User: The target is a short chain dehydrogenase family protein from Mycobacterium.

Target sequence: MNNAAIPKRRAVTALKPDDVEEVMRVNFFAPMRMTLALLPRMLARRSGIVVNVSSVGGRLGITHEAAYCASKFALCGWSEAMAVDLAGTGVSVKLVQPGPVDTEIWDRPDNDEPLYRGPKVGADLVAEGIVAAIGSDRFEHYLPEVMALKDVVDAKNADLDAFIAGAAAMTWQ

Starting nanobody, numbered sequentially: QVQLQESGGGLVQPGGSLRLSCAASGTIADILRIGWYRQAPGKERELVASIFMASFKIYAESVEGRFTISRDNVKNTLYLQMNSLKPEDTAMYYCRDFDTDSWGQGTQVTVSS

In silico complex, binder last:
């Protein structure tokens, strides 16, 4: 299970390349290397479940989250391609997409203040969602279900220009 | 939890207009997703319109082009402007804060000739 993550909340106009590389290293390359190291044993047993915890920011570009979203989008694309390659092998892939989660990620130094000020998903709900994903035949799981985040992602994919215009509004706090 | 109260419902002829309001007890600008549902007699609640983040708007196909959702952060109020109303729009209309799954008590809209 790949769950460690770091943020870099910064407008793209102030973002440094080294910060983006560090976010990619921790949020994408580390779980990728871990998975490739473990995969041969899972394939030999014809048994295993890879659970990748991404974020709704892996399906939506969010203002001041360009580095974070890049890393989580990468994890989503990686997870999809893995699921295709592993079909019929006995090894399955699950992708979990939480909304805002109540963790220390919001308090990391050298990050701008979060623009989101609303309620955050408790870690217990994320853990329950991971357990549900392990027991499900579905690939992708958005959490919490009451926020209906899949509907937002579907609407964004149907009209990306509208999403970009709507998410770019300066008054969102 | 945010408390929500709808107003502005009523009886209107087909082709008429109504504007629904939803007053919030908390800061509406802090809500990631807020919107309107409706429930006709004997039917399930259905999404009518929602706003995600600042102004990304999502409409049900049945109301697109006729209804407009908006949010006034100064007045701390969510609106639904309903134009070209049809008998099929008759329902109890509810404001919902998706972040907390909080609902208002609803306001009745009746479209009748």

Expert: All structures and binding effects here come from computation, not measurement.

User: Does the nanobody with D30W, M53Y and F56W have better predicted binding than the starting design?

Expert: No, predicted binding falls sharply, so the start remains the current lead. In it, D30 in CDR1 lies against target R117. In CDR2, M53 meets target A167 and W172, and F56 nestles among target V152, A155, K156, A162 and F163. The variant cannot be placed reliably. Three larger rings may crowd the interface, but no single change can be blamed.

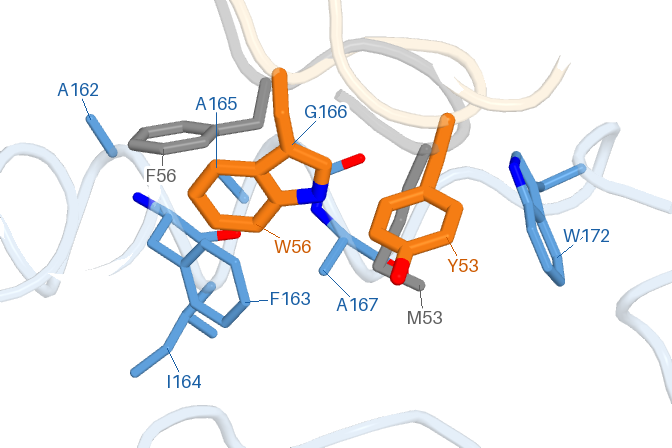
F56W and M53Y overlaid on the earlier pose near target F163, A167 and W172, with old side chains gray, new ones orange and target residues blue. Only one of the repeated predictions is pictured each time, with dashes for its possible hydrogen bonds; the text follows the consensus of the predictions, so the two can differ.

User: Is the predicted effect of I58L on affinity enhancing, neutral or detrimental?

Expert: Detrimental, so I58 stays. This nanobody residue rests on V152 and A155 of a target helix, while the leucine version has no dependable pose. The two side chains are similarly hydrophobic, so isoleucine's branching near the backbone may be what suits this spot.

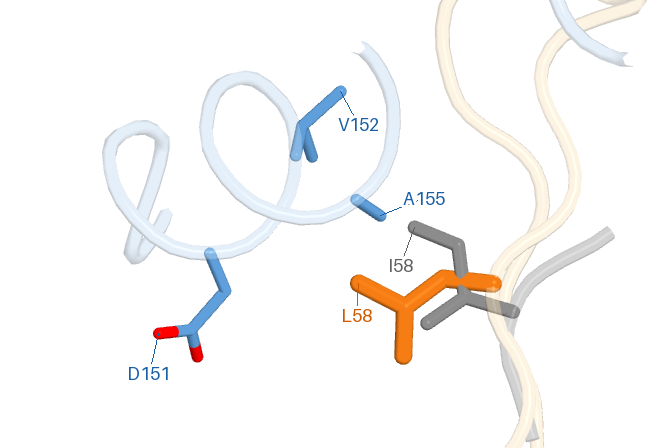
I58L beside target D151, V152 and A155.

User: How would you classify the predicted affinity of the variant with F98Y, D99G and T100R, all in CDR3?

Expert: Enhanced, and it becomes the current lead. F98 contacts target M147 and A148, whereas Y98 keeps only M147. D99 sits against target P119, while G99 just grazes M147. R100 takes over T100's contact with P119. The contacts don't explain the gain, and the three changes share the credit.

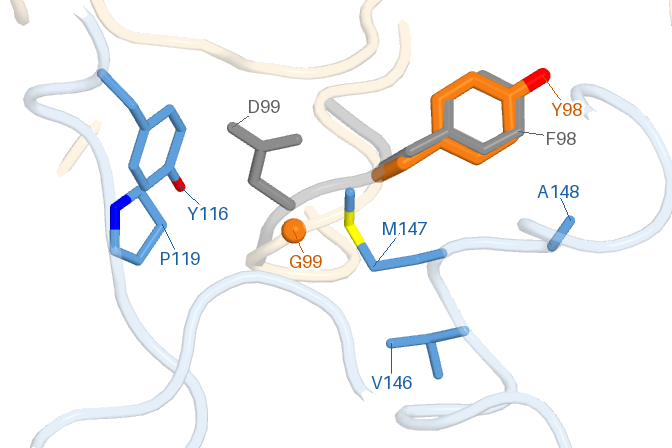
F98Y and D99G near target P119, M147 and A148.

User: Compared with the current lead, does R33V improve predicted binding?

Expert: No, it declines steeply, and R33 is kept. This CDR1 arginine hydrogen-bonds to the backbone of target M147 and A148 and leans on V152. With valine, no trustworthy pose emerges. Valine is short and its side chain donates no hydrogen bonds, so a polar anchor is probably lost.

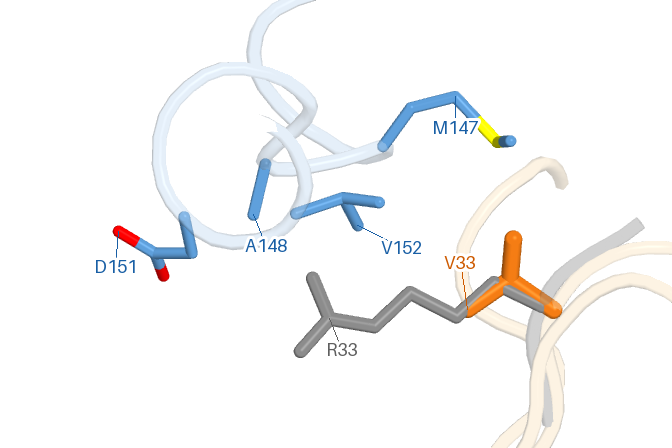
R33V overlaid on the earlier pose, by target M147, A148 and V152.

User: Classify the predicted effect of D30G, L32V and S55R together.

Expert: Strongly detrimental, so none is carried forward. D30 contacts target R117 and makes a backbone hydrogen bond with G118, while G30 only brushes P119. L32 touches target P100, Y116 and M147, and V32 trades Y116 for P119. S55 hydrogen-bonds to the backbone of target G166, whereas R55 bonds to that of A167 and reaches T63, M170 and W172.

The nanobody also shifts, taking its F52 off target F163 and its F56 off V152 and A155. The new contacts apparently fail to compensate, though the changes can't be judged separately.

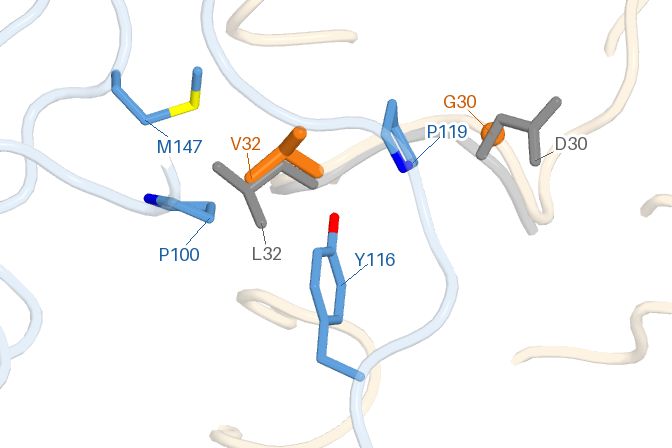
L32V and D30G near target P100, Y116, P119 and M147, with the old binder overlaid on the new pose.

User: Is the D30Y variant predicted to be affinity-enhancing, affinity-reducing or neutral?

Expert: Affinity-reducing, so D30 remains. Tyrosine still meets target R117, but the backbone bond to G118 disappears. Nanobody R33 also loses its bond to target M147, and nanobody F56 loses touch with V152. A bulky, uncharged ring may suit the positive R117 less well and unsettle the wider fit.

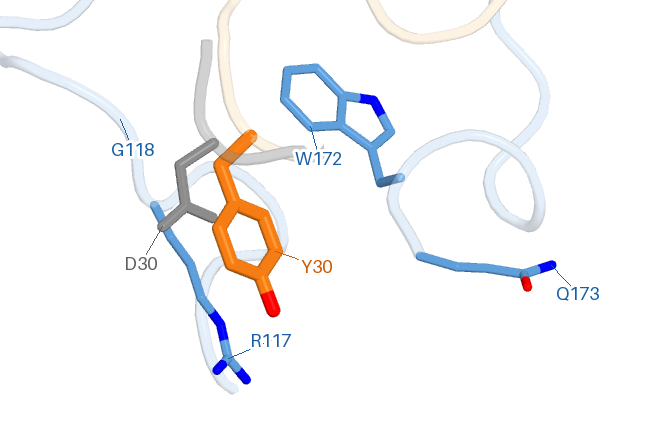
D30Y near target R117, G118 and W172.

User: Does F56I improve on the current lead's predicted binding?

Expert: No, it weakens it, and F56 is retained. Isoleucine keeps target V152, A155, K156 and F163 but gives up A162 and G166. Nanobody F52 loses target F163, although S55 gains packing against target G166 and I58 against D151. The broad phenylalanine ring probably fills this helical surface better.

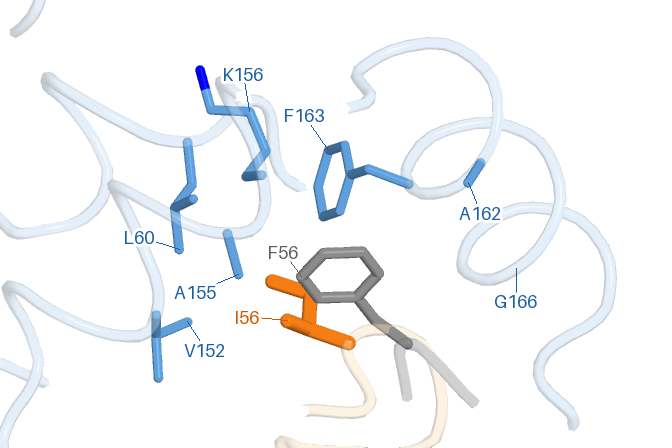
F56I among target V152, A155, K156, A162, F163 and G166.

User: What is the predicted effect of combining A29V, L32Y and F52W?

Expert: Highly detrimental, and the current lead stands. There, A29 skims target W172, L32 fits against target P100, Y116 and M147, and F52 meets target L60, V152 and F163. The variant's position is too uncertain to read contacts from. Every replacement is larger, so crowding is plausible, but this step doesn't say where.

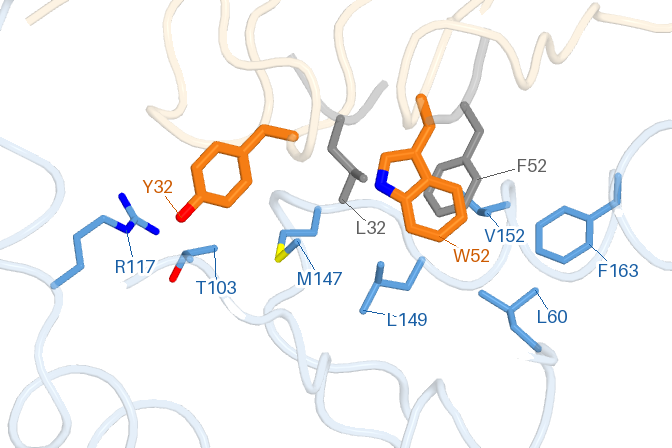
L32Y and F52W near target L60, M147, V152 and F163.

User: How does the F52V variant classify for predicted affinity?

Expert: Strongly affinity-reducing, so F52 stays. Of the ring's target partners L60, V152 and F163, valine keeps only V152. The nanobody moves: its D30 leaves target R117, its L32 leaves P100, and its R33 exchanges V152 for a salt bridge with D151. The ring seems to hold the whole pose in place, and a new charge pair doesn't make up for it.

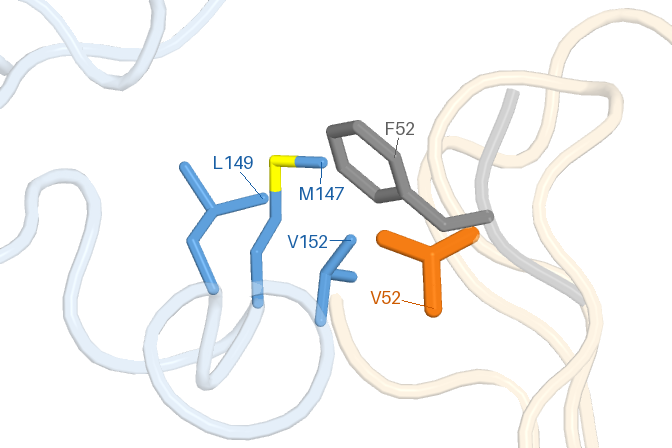
F52V near target M147, L149 and V152, with the old binder overlaid on the new pose.

User: Against the current lead, is predicted binding better with D30E?

Expert: No, it is on a par, and D30 is kept. Glutamate preserves the contact with target R117 but not the backbone bond to G118. That bond therefore looks dispensable, and the retained negative charge may be what distinguishes glutamate from tyrosine here.

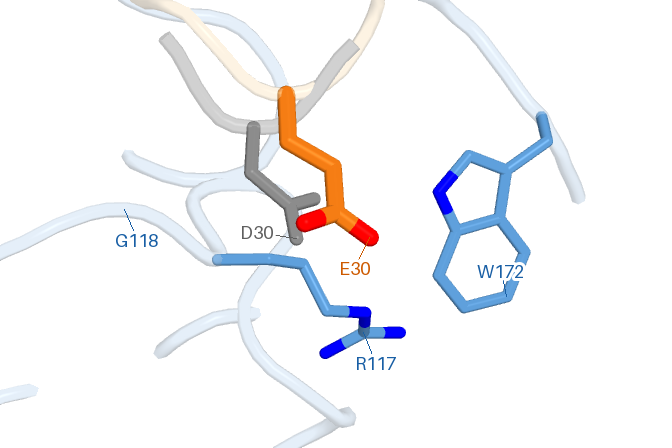
D30E beside target R117 and G118.

User: Is the predicted effect of A54P in CDR2 enhancing, neutral or detrimental?

Expert: Enhancing, and this is now the current lead. A54 makes only glancing contact with target G166 and T171, whereas proline settles against A167 and W172. Nanobody M53 also gains target Y116, and nanobody S55 now packs against G166. Proline's compact ring probably fits the helix surface and may steady the loop.

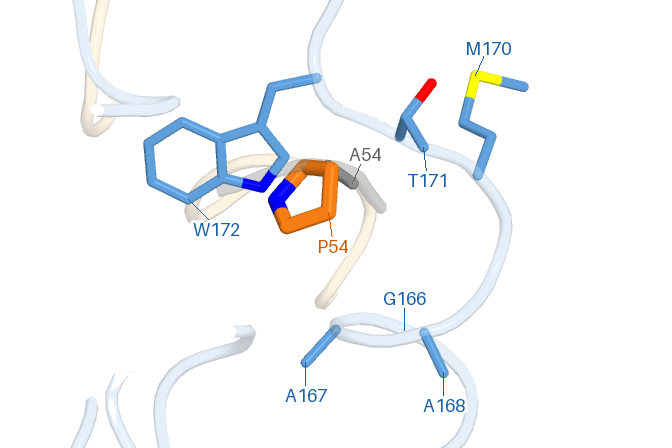
A54P near target G166, A167, T171 and W172.

User: How would you classify the G99W variant's predicted affinity?

Expert: Enhanced, so it takes over as the current lead. Glycine scarcely reaches target V146 and M147. Tryptophan spreads across target P119, K120, V121, P144 and M147, and nanobody R33 gains packing against M147. The large ring likely covers a mostly nonpolar patch that glycine leaves open.

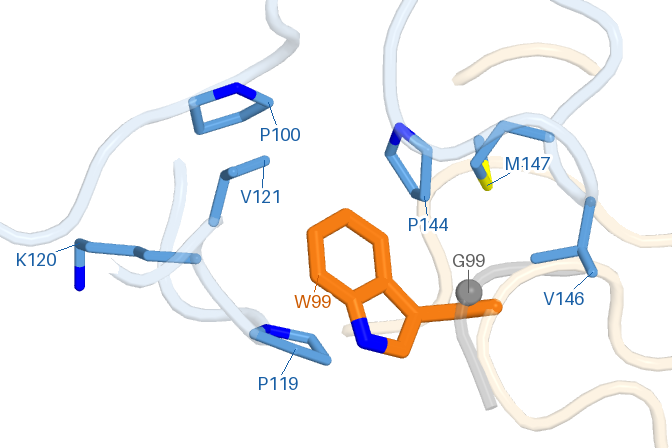
G99W among target P119, K120, V121, P144 and M147.

User: Do M53Q, I58P and Y98L together improve predicted binding over the current lead?

Expert: No, it drops sharply, and all three are discarded. In the current lead, M53 touches target Y116 and W172, I58 touches V152 and A155, and Y98 touches M147. No credible pose is found for the variant. Added polarity beside aromatic rings, a backbone constrained by proline, or the loss of a ring could each contribute.

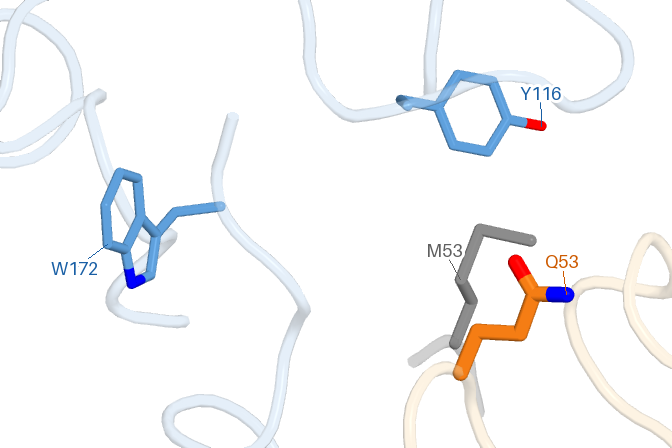
M53Q near target Y116 and W172.

User: Classify the predicted effect of P54I on affinity.

Expert: Strongly detrimental, so P54 remains. Proline lies against target A167, T171 and W172, while isoleucine keeps W172 and picks up L115. Nanobody M53 loses W172, and nanobody S55 loses both its backbone bond and its packing with target G166. As with alanine, being nonpolar isn't enough to match proline, which suggests that loop shape matters.

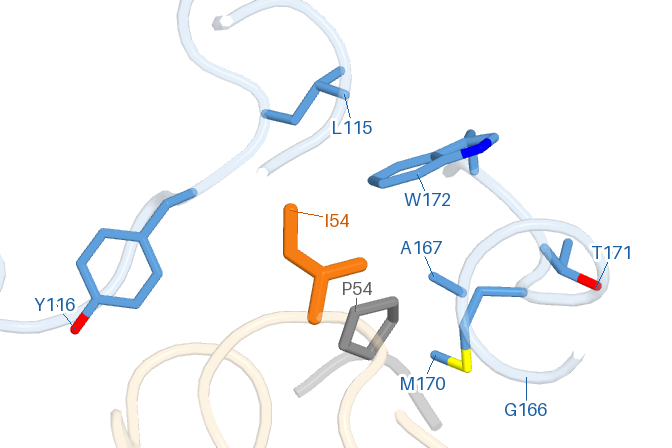
P54I near target L115, A167, T171 and W172.

User: Is the W99Y variant predicted to enhance affinity, reduce it or leave it unchanged?

Expert: To reduce it, so W99 is kept. Tyrosine holds on to target P119, K120 and M147 and adds a hydrogen bond to the K120 backbone. However, it misses V121 and P144, and nanobody R33 no longer packs against M147. Broad coverage appears to be worth more here than the extra bond.

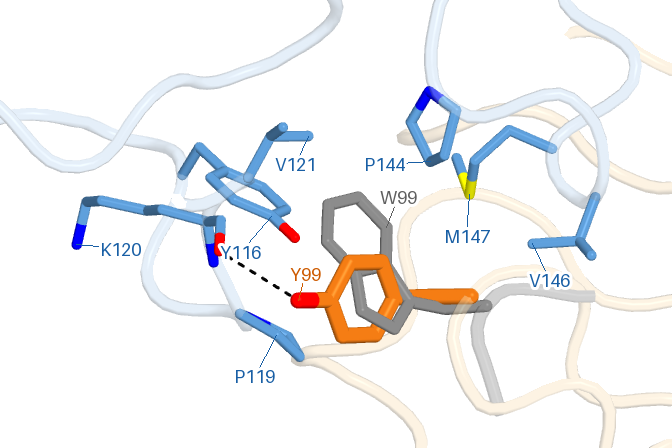
W99Y near target P119, K120, V121, P144 and M147.

User: Compared with the current lead, does Y98A improve predicted binding?

Expert: No, it declines greatly, and Y98 stays. Tyrosine rests on target M147, while alanine hardly reaches V146 and M147. Nanobody R33 loses its packing against M147, and nanobody P54 and S55 both lose target T171. The ring may support the wider interface as well as making its own contact.

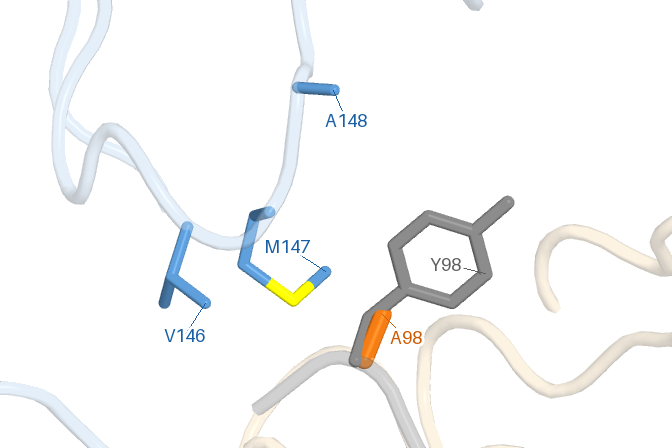
Y98A beside target V146, M147 and A148.

User: What is the predicted effect of D30E on the current lead, now that it carries P54 and W99?

Expert: Neutral, so D30 is retained. Aspartate touches target R117 and G118, and glutamate only R117. Either acidic side chain seems to serve.

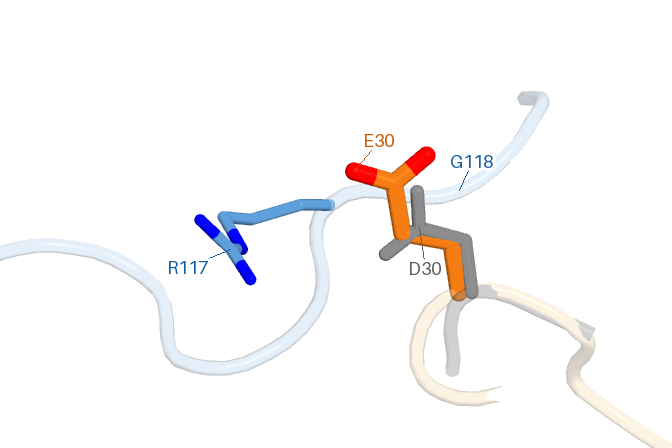
D30E next to target R117 and G118.

User: Which design comes out best overall?

Expert: The current lead, which differs from the start by A54P, F98Y, D99W and T100R. Its predicted binding is far better than the start's, and its interface is modelled with confidence.

Final sequence: QVQLQESGGGLVQPGGSLRLSCAASGTIADILRIGWYRQAPGKERELVASIFMPSFKIYAESVEGRFTISRDNVKNTLYLQMNSLKPEDTAMYYCRDYWRDSWGQGTQVTVSS

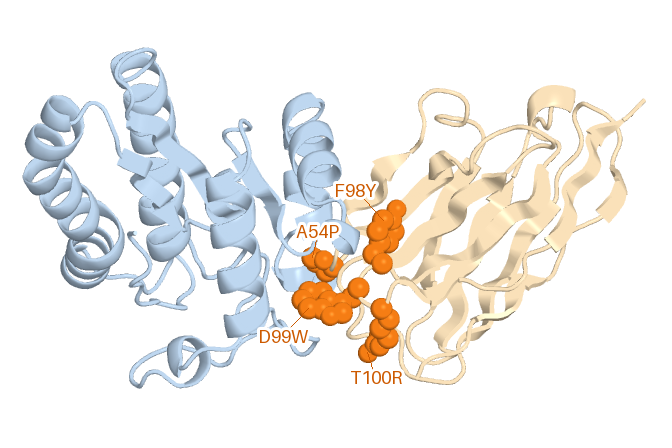
The whole final complex, with the target pale blue, the nanobody pale orange and the side chains that differ from the start as orange spheres.

User: What does this target want from a binder?

Expert: The predictions favor closely fitted nonpolar side chains, anchored by hydrogen bonds to the target's backbone. In CDR2, that means phenylalanine at 52 and 56 and isoleucine at 58, covering the surface around target V152, A155 and F163. Proline is favored at 54, against target A167, T171 and W172, with the neighboring S55 bonded to target G166.

In CDR3, they favor tryptophan at 99, spanning target P119 to M147, and an aromatic ring at 98 against M147. In CDR1, they favor arginine at 33, bonded to the backbone of target M147 and A148, and an acidic residue at 30 beside target R117. Nanobody L32, M53, R96 and D101 also make contacts, but their individual importance is untested. R100 has no clear contact in the final model.

The predictions argue against shrinking nanobody positions 33, 52, 56, 98 or 99, and against tyrosine at 30, isoleucine at 54 or leucine at 58. They also disfavor the combinations that enlarge several interface side chains at once, and trading well-fitted packing for a new hydrogen bond or salt bridge.